# Side-chain replacements in a minibinder for a TonB-dependent receptor plug domain

The target is a TonB-dependent receptor plug domain-containing protein from Terrimonas ferruginea, and the sequence used may represent one domain of it.

Target sequence: MKRALLIVMACGLFMAAEAQKQERALTRNEELNRAYCRGLFASADGTFFDMMDPKVSAGSQGFMNILDFLEGRVPNLTLRKGEDFLRVPYIRGNRASIFLNEIPINPGMLTGIPITDVAMIKVIRGPFAGGAGSATGGAVAIYTINSDSEE

The site consists mostly of loops. It includes a largely hydrophobic stretch around F99, I103, P104 and M109, flanked by R38 to L40, a glycine-rich loop near F128, and a polar tail from N146 to E151. The binder is a 70-residue helical miniprotein.

Starting sequence: QDYIERNLRRYISKFENEEDYERYRRNFERFYRESVGYMSPSQREYLRRMRRYLEEFREDFRERFRRRRQ

Predicted complex (target, then binder):
């Protein structure tokens, strides 16, 4: 009886801790969405990377390219070489579009953006209602530190 | 808000010539045509605003590159 009670109590504490962790993550995603997503992606669900969080940015230091950072961290995201030898994101085997501060860009422009300039990344999976014809895999929405700067 | 105008202008200002700007405009028009059927009304309005800004900027950028050639 006492061993069974201790096991039940330990399981309850573990489940409560996991629930609290999940609730904090959802609240953080809502904060990031409100801070960065201005219209095109404001209502789209996705996976958020807060690059201003030291734990996340520390993990990015070994990567020169934002897409390389994402490849190891977004399930089913892979990089393939396109027609111009540029690395193009694919999600679940379908091409994803790339946006910079909610402006559609080609992959070539992304190589000129240091990962240290990136404040937040939102990855949208599945058929995205804003994808170009071949971009049914979703979207990689990149937000820079200076997105609101007047300069 | 000016967010679209500011960031679009910042992005297109990096183009070195008129051909790159016009290529971007053509690619944007194709993206718009292929995507608008999948979008919510608010997303469509966002893209319409962006399209209008691209047209408004067009003459400024064409004039800018003409002056550079002289």
């Amino acid at each position: 009886m006492k061993r069974a009670l201790l096991i039940v109590m330990a399981c309850g504490l573990f489940m409560a801790a996991e629930a609290q962790k999940q609730e904090r993550a959802l609240t953080r995603n809502e904060e990031l969405n409100r801070a960065y997503c201005r219209g095109l992606f404001a209502s789209a669900d996705g996976t958020f990377f807060d690059m201003m969080d030291p734990k996340v940015s520390a993990g990015s230091q070994g990567f020169m390219n934002i897409l390389d950072f994402l490849e190891g961290r977004v399930p089913n995201l892979t990089l393939r070489k396109g027609e111009d030898f540029l690395r193009v994101p694919y999600i679940r085997g379908n091409r994803a579009s790339i946006f910079l501060n909610e402006i559609p860009i080609n992959p070539g422009m992304l190589t000129g953006i240091p990962i240290t300039d990136v404040a937040m990344i939102k990855v949208i999976r599945g058929p995205f209602a804003g994808g170009a014809g071949s971009a049914t895999g979703g979207a990689v929405a990149i937000y820079t530190i200076n997105s609101d700067s007047e300069e | 808000q000016d967010y679209i105008e500011r960031n679009l202008r910042r992005y297109i200002s990096k183009f070195e010539n008129e051909e790159d700007y016009e290529r971007y405009r053509r690619n944007f028009e194709r993206f718009y045509r292929e995507s608008v059927g999948y979008m919510s009304p608010s997303q469509r309005e966002y893209l319409r605003r962006m399209r209008r800004y691209l047209e408004e900027f067009r003459e400024d950028f064409r004039e800018r590159f003409r002056r550079r050639r002289q």

All structures and outcomes here come from computation, with none measured in the laboratory. Each round applies one or more replacements to the parent, meaning the best design so far, and compares the result with it.

## Round 1: E34D

E34D is predicted to be neutral, and the starting design remains the parent. In the binder's second helix, glutamate only grazes target G131 and A132, and aspartate similarly brushes G133. Shortening the side chain keeps its charge and sacrifices little contact.

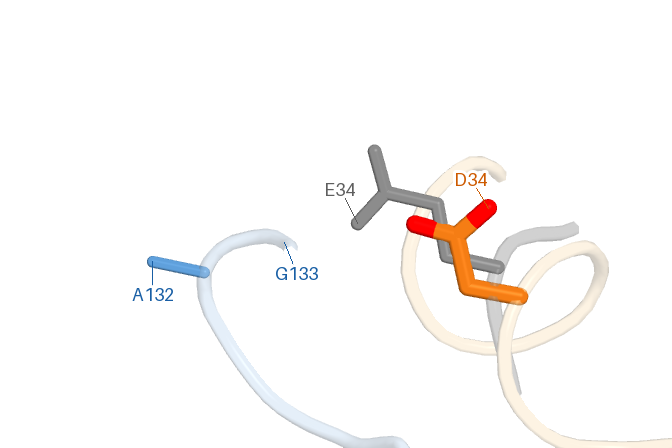
E34D near target A132 and G133, with the old side chain gray, the new one orange and target residues blue. Throughout, dashed lines are the polar contacts of just the one model drawn; a bond that most other predictions lack is treated as absent in the text.

## Round 2: Y11H and F31H

With Y11H and F31H, predicted binding is weaker. In the first helix, histidine 11 retains tyrosine's contacts with target I103, I105 and M109. In the second, histidine 31 loses phenylalanine's contact with target F99 and only skims A129. A smaller, more polar ring plausibly suits F99 less well, although neither replacement is tested alone.

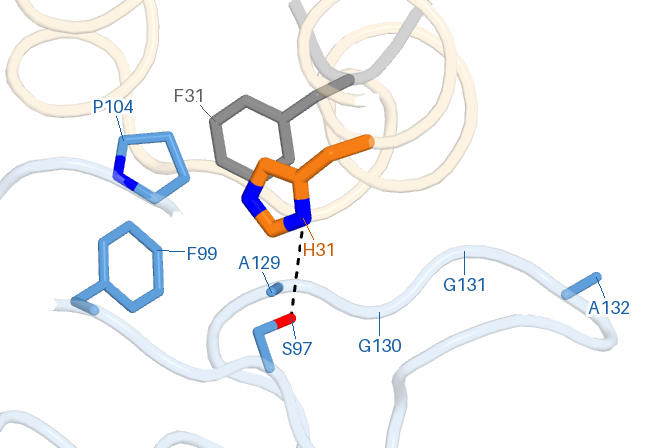
F31H with target F99, P104 and A129.

## Round 3: R10Y and S35Q

The calculation is indifferent to R10Y with S35Q. Binder R10 donates a hydrogen bond to the backbone of target S149, whereas tyrosine finds no lasting partner. Glutamine 35 reaches target F128, while the shorter serine only brushes A129 and G130. Gain and loss may cancel, and the parent stays.

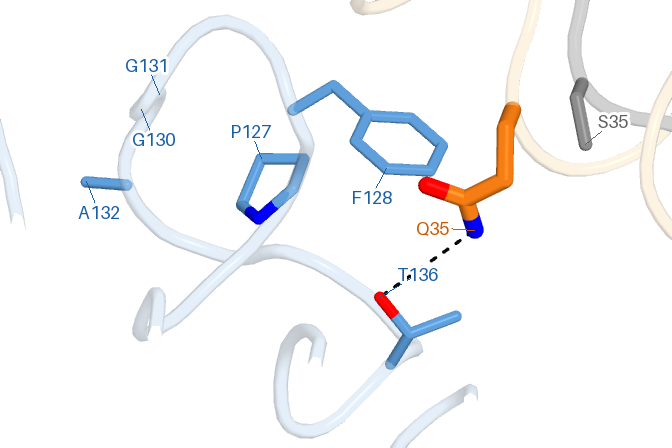
S35Q beside target P127, F128 and G130.

## Round 4: E34L

E34L is computed to be unfavorable. Leucine hardly meets target G131, so it brings a hydrophobic group with little to bury it against. Elsewhere, binder N7 and R10 lose hydrogen bonds to the target's tail, while R6 gains one. Since aspartate is tolerated, losing the negative charge may matter.

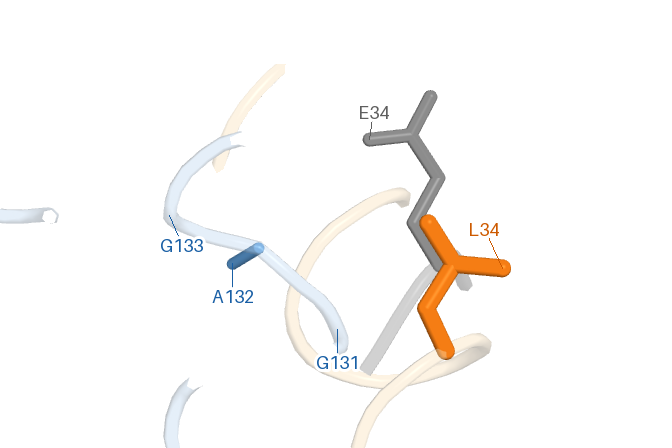
E34L near target G131, A132 and G133.

## Round 5: L8W

L8W is predicted to be strongly deleterious, and the variant has no reliable binding pose. In the parent, L8 of the first helix rests against target I103. A bulky indole may not fit where leucine does, but there are no trustworthy new contacts with which to check this.

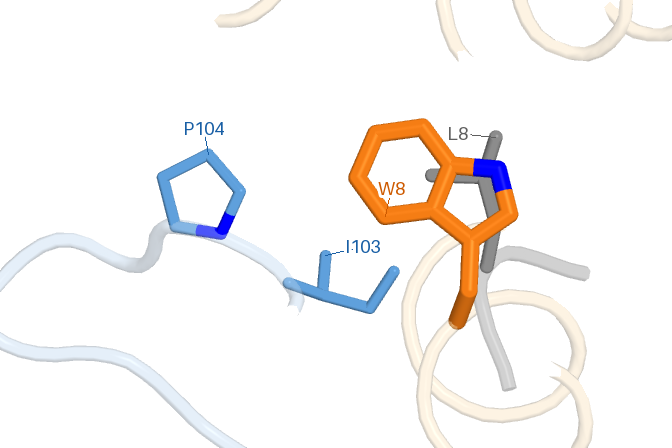
L8W laid onto the parent's pose, with target I103 and P104.

## Round 6: Y3A and Y11S

Y3A with Y11S is heavily disfavored by the calculation, which cannot place the binder with confidence. In the parent, Y3 lies against target R38, N101 and S147, and Y11 covers I103, I105 and M109. Both rings leave the first helix at once, so their separate effects are unknown.

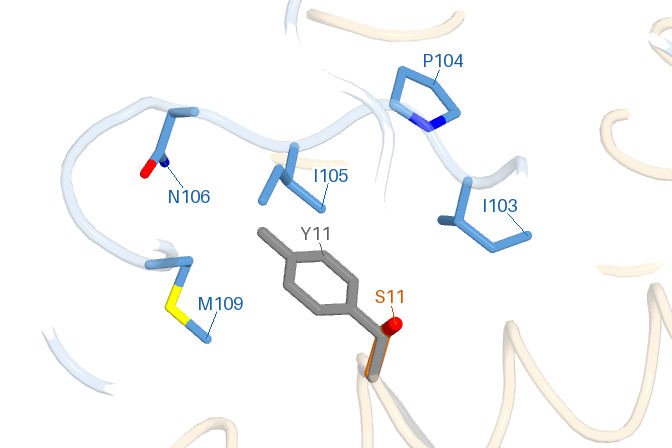
Y11S superimposed on the parent's pose, with target I103, I105 and M109.

## Round 7: L8F and R10Y

Predicted binding is much weaker with L8F and R10Y. Phenylalanine 8 still touches target I103, and tyrosine 10 trades arginine's hydrogen bond to target S149 for contact with E150. The binder shifts, and its Y3 loses target N101 and S147. Because R10Y appears in the neutral pair of round 3, suspicion falls mainly on the ring at position 8.

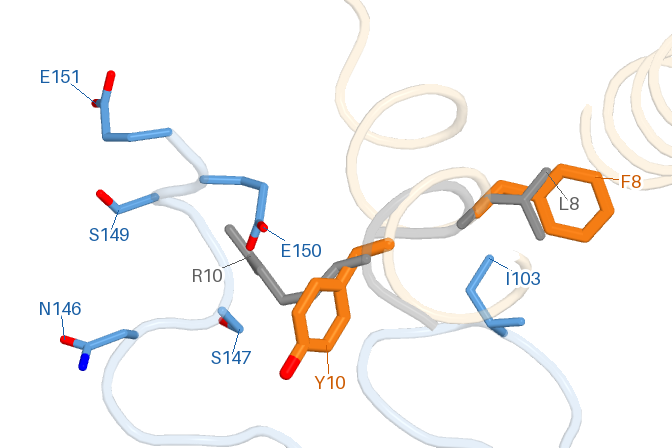
L8F and R10Y with target I103, S149 and E150.

## Round 8: Y3R and Y38H

Y3R with Y38H is computed to be favorable, and this variant becomes the parent. Arginine 3 gives up tyrosine's contacts with target N101 and S147 but forms a salt bridge with D148. It still lies against target R38, despite their like charges. At the end of the second helix, residue 38 moves its contact from target A129 to G130. The salt bridge is an attractive explanation, though the gain belongs to the pair.

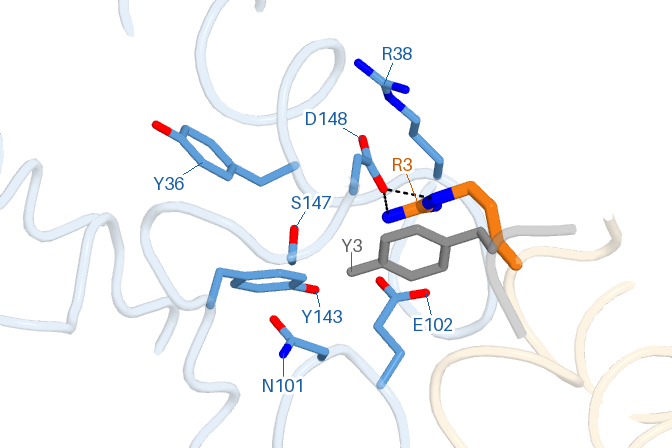
Y3R among target R38, N101, S147 and D148.

## Round 9: N7H and H38N

N7H and H38N together are predicted to be neutral. Histidine 7 keeps contact with target I103, lies against N101 and S147, and hydrogen-bonds to the backbone of S147 in place of N101. Asparagine 38 hydrogen-bonds to the backbone of target G130, which histidine simply touches. These alternative polar contacts bring no net advantage, so the parent is retained.

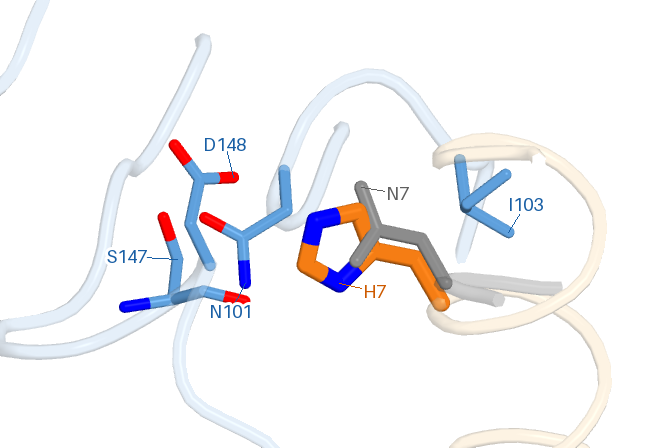
N7H with target N101, I103 and S147.

## Round 10: N7L

N7L leaves predicted binding about the same. Leucine cannot make asparagine's hydrogen bond to the backbone of target N101, but it nestles against both N101 and I103. Nonpolar contact may compensate for the lost bond at this boundary between polar and hydrophobic surface.

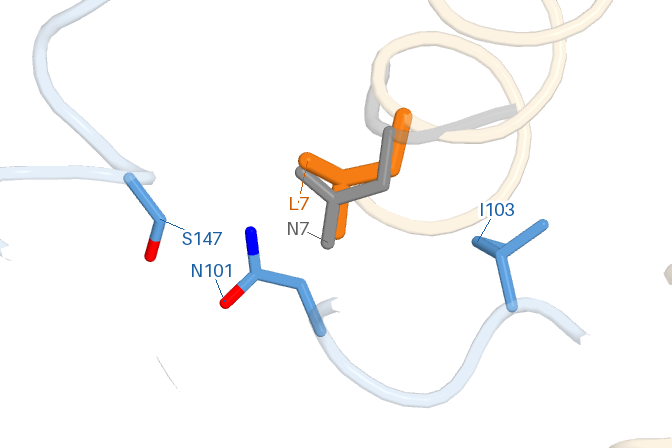
N7L beside target N101, I103 and S147.

## Round 11: E34R

E34R is disfavored by the calculation. Glutamate skirts the target loop from A129 to S134, and arginine likewise only grazes G130 to A132, so the contacts do not explain the loss. Taken together, the variants at position 34 suggest a preference for an acidic residue, possibly through effects within the binder.

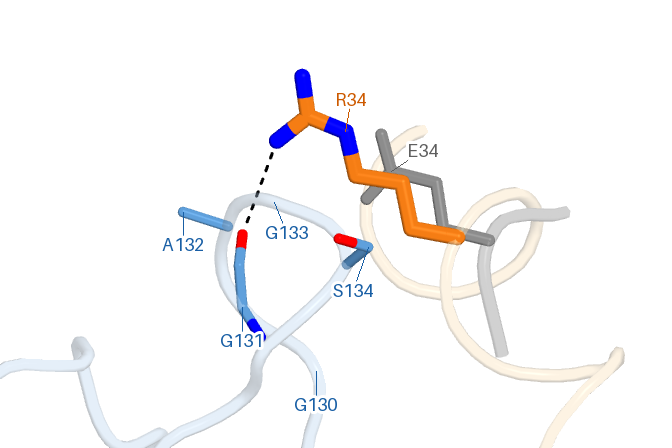
E34R along the target loop from G130 to S134.

## Round 12: Y11A

Y11A is predicted to be beneficial and is carried into the new parent. Alanine keeps the contact with target I103 but gives up tyrosine's reach to I105 and M109. Meanwhile, binder Y24 gains contact with target M109, and binder N7 with target N101. Removing the ring may let neighboring side chains settle against the surface. This also suggests that the loss in round 6 involves Y3A or serine's polarity, rather than small size at position 11 alone.

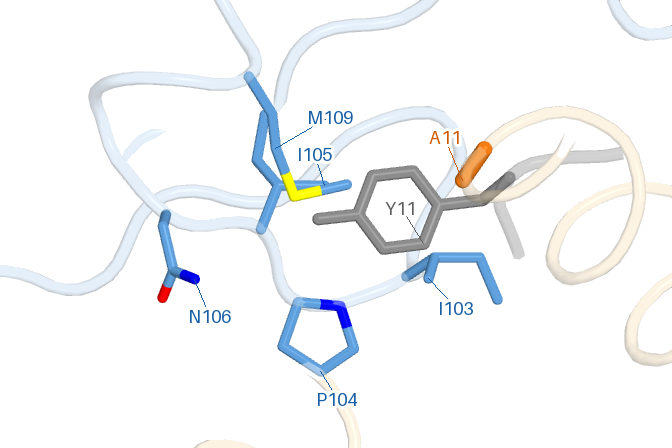
Y11A facing target I103, I105 and M109.

## Round 13: R10E and K14L

The combination of R10E and K14L is computed to be unfavorable. In this parent, R10 hydrogen-bonds to the backbone of target N146 and S147, while K14, in the loop after the first helix, bonds to the backbone of target G112. Neither new residue holds a persistent contact. Arginine and lysine can donate hydrogen bonds to backbone carbonyls, which glutamate and leucine side chains ordinarily cannot.

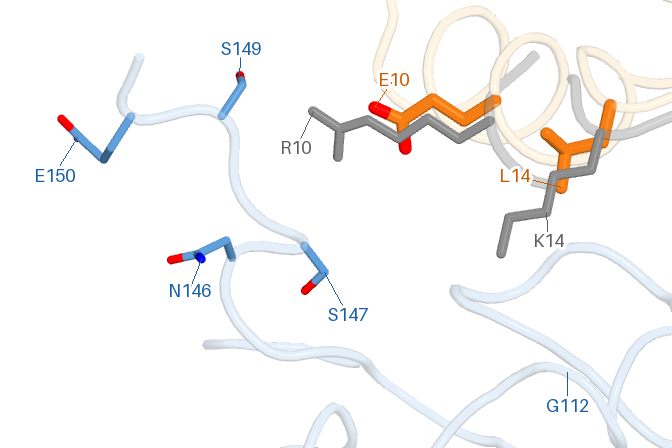
R10E and K14L with target G112, N146 and S147.

## Round 14: S35N and L47M

Predicted binding is stronger with S35N and L47M, and both pass into the parent. Serine 35 rests against target A129, whereas asparagine only brushes F128. In the third helix, leucine 47 has no consistent target contact in this parent, but methionine reaches target L40. Its longer, flexible, nonpolar chain is a plausible source of the gain, although the replacements are not separated.

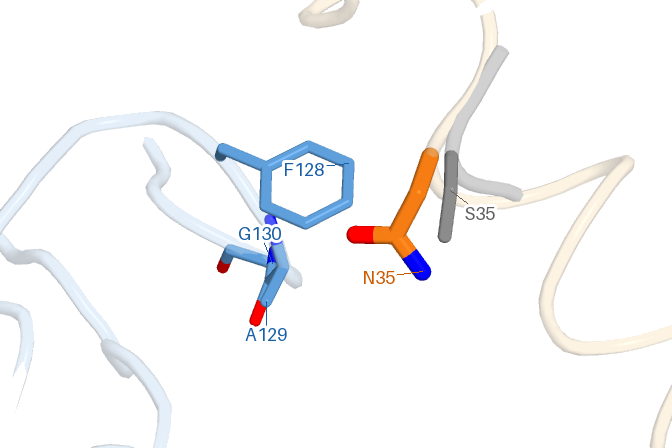
S35N near target F128, A129 and G130.

## Round 15: N27E and L54V

N27E with L54V is neither favored nor disfavored, and the parent stays. Glutamate 27, in the second helix, preserves asparagine's hydrogen bond to target N106, consistent with both being able to accept one. Position 54, in the third helix, makes no sustained target contact as either leucine or valine.

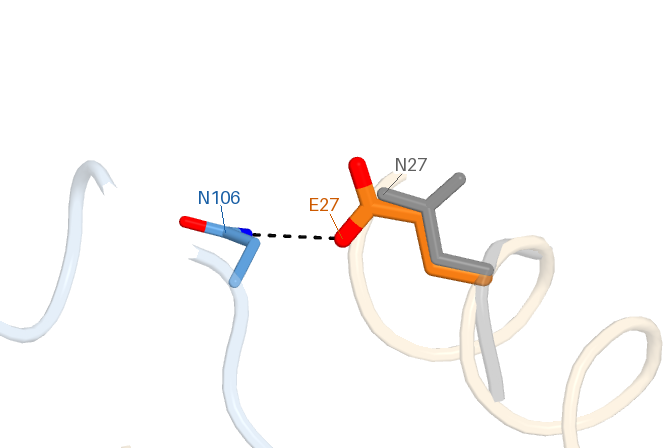
N27E beside target N106.

## Round 16: N7L and M50L

Predicted binding is essentially unchanged by N7L with M50L. Leucine 7 again loses the hydrogen bond to target N101 while touching N101 and I103. Leucine 50, in the third helix, covers target I103 and P104 just as methionine does. This patch appears to accept either aliphatic side chain.

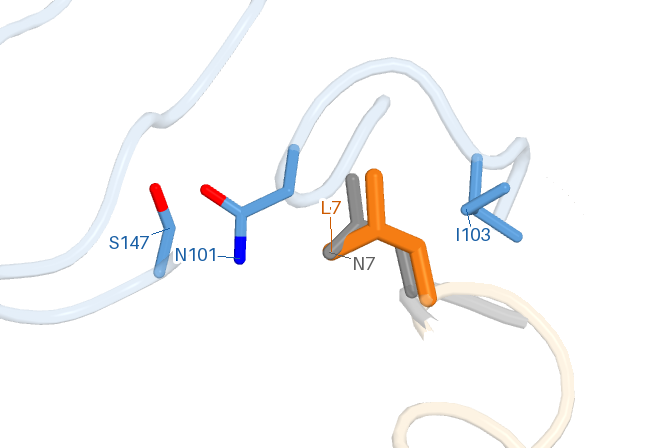
N7L with target N101, I103 and S147.

## Round 17: N7L and K14L

N7L with K14L is predicted to be deleterious. Leucine 7 behaves as before, while leucine 14 loses lysine's hydrogen bond to the backbone of target G112 and finds nothing in its place. Binder R3 also loses contact with target R38. N7L is tolerated in rounds 10 and 16, and K14L recurs from round 13, so losing the lysine is the likelier cause.

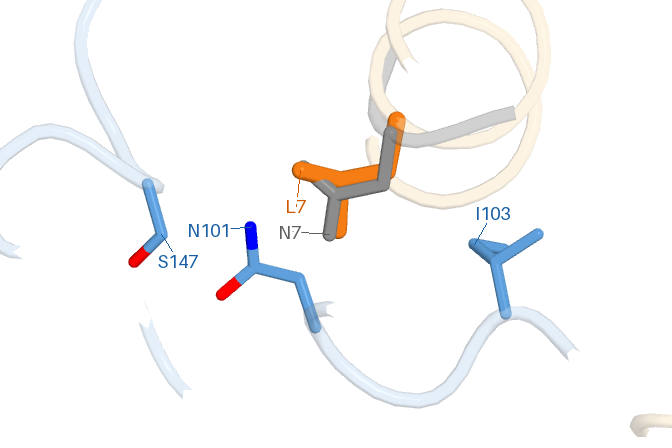
N7L next to target N101, I103 and S147.

## Round 18: A11L and N27E

A11L with N27E is computed to be neutral and is not carried forward. Leucine 11 reaches target I105 and M109 in place of alanine's contact with I103, and glutamate 27 again keeps the hydrogen bond to target N106. Position 11 thus seems to have room for a medium aliphatic side chain, with no evident reward for the extra size.

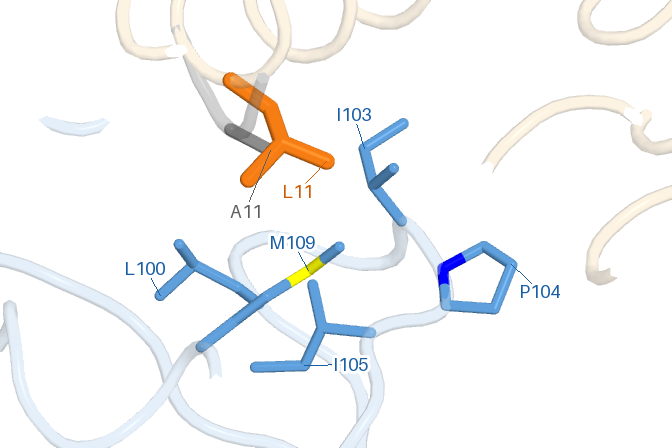
A11L among target I103, I105 and M109.

## Round 19: Q1Y and L8M

With Q1Y and L8M, predicted binding is far weaker, and no dependable pose emerges. The parent's terminal Q1 has no regular target contact, whereas its L8 sits against target I103. Given the earlier results at position 8, methionine is the likelier cause, which would mean that leucine's branched shape matters as well as its size. An effect of Q1Y cannot be excluded.

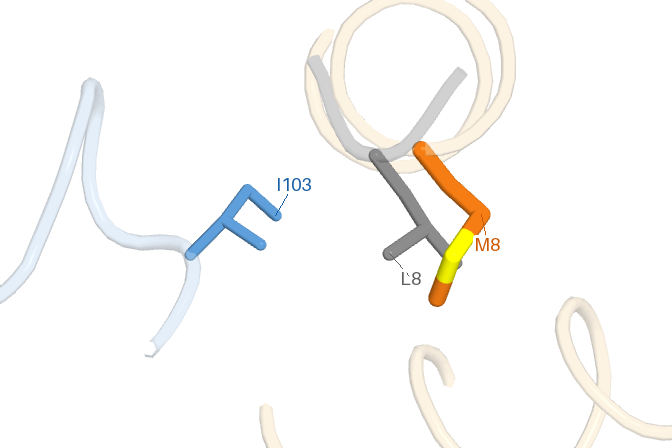
L8M overlaid on the parent's pose, with target I103.

## The resulting design

The best design is the parent from round 14, carrying Y3R, Y11A, S35N, Y38H and L47M. Its predicted binding is far stronger than that of the starting design, and its interface is modelled with confidence.

Final sequence: QDRIERNLRRAISKFENEEDYERYRRNFERFYRENVGHMSPSQREYMRRMRRYLEEFREDFRERFRRRRQ

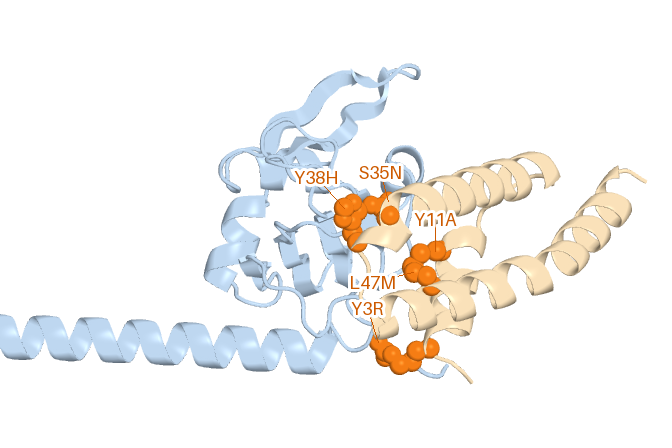
The whole final complex, with the target pale blue, the binder pale orange and side chains that differ from the start as orange spheres.

## What this target wants from a binder

The predictions favor a hydrophobic center built around target I103 and P104, covered by binder L8, A11, F28 and M50. Leucine appears especially important at position 8, while position 11 favors alanine over tyrosine and tolerates leucine, as does position 50. Nearby, binder F31 meets target F99 and F128, and binder Y24 touches target M109 while hydrogen-bonding to the backbone of P104. Binder Q43, Y46 and M47 gather around target L40.

Around this center, the predictions favor side chains that can reach polar partners. Binder R3 pairs with target D148, and R6 and R10 bond to the backbone of the target's tail. Binder K14 and H38 bond to the backbone of target G112 and G131, respectively. Position 27 accepts asparagine or glutamate opposite target N106, and position 7 accepts asparagine, histidine or leucine. Several of these preferences rest on paired replacements, and F28, Y24, Q43, Y46 and R6 are never varied.

The calculations argue against tryptophan at position 8, and probably phenylalanine or methionine there too. They also discourage leucine or arginine in place of the acid at 34, replacing K14 with leucine, and the combinations Y3A with Y11S and Y11H with F31H.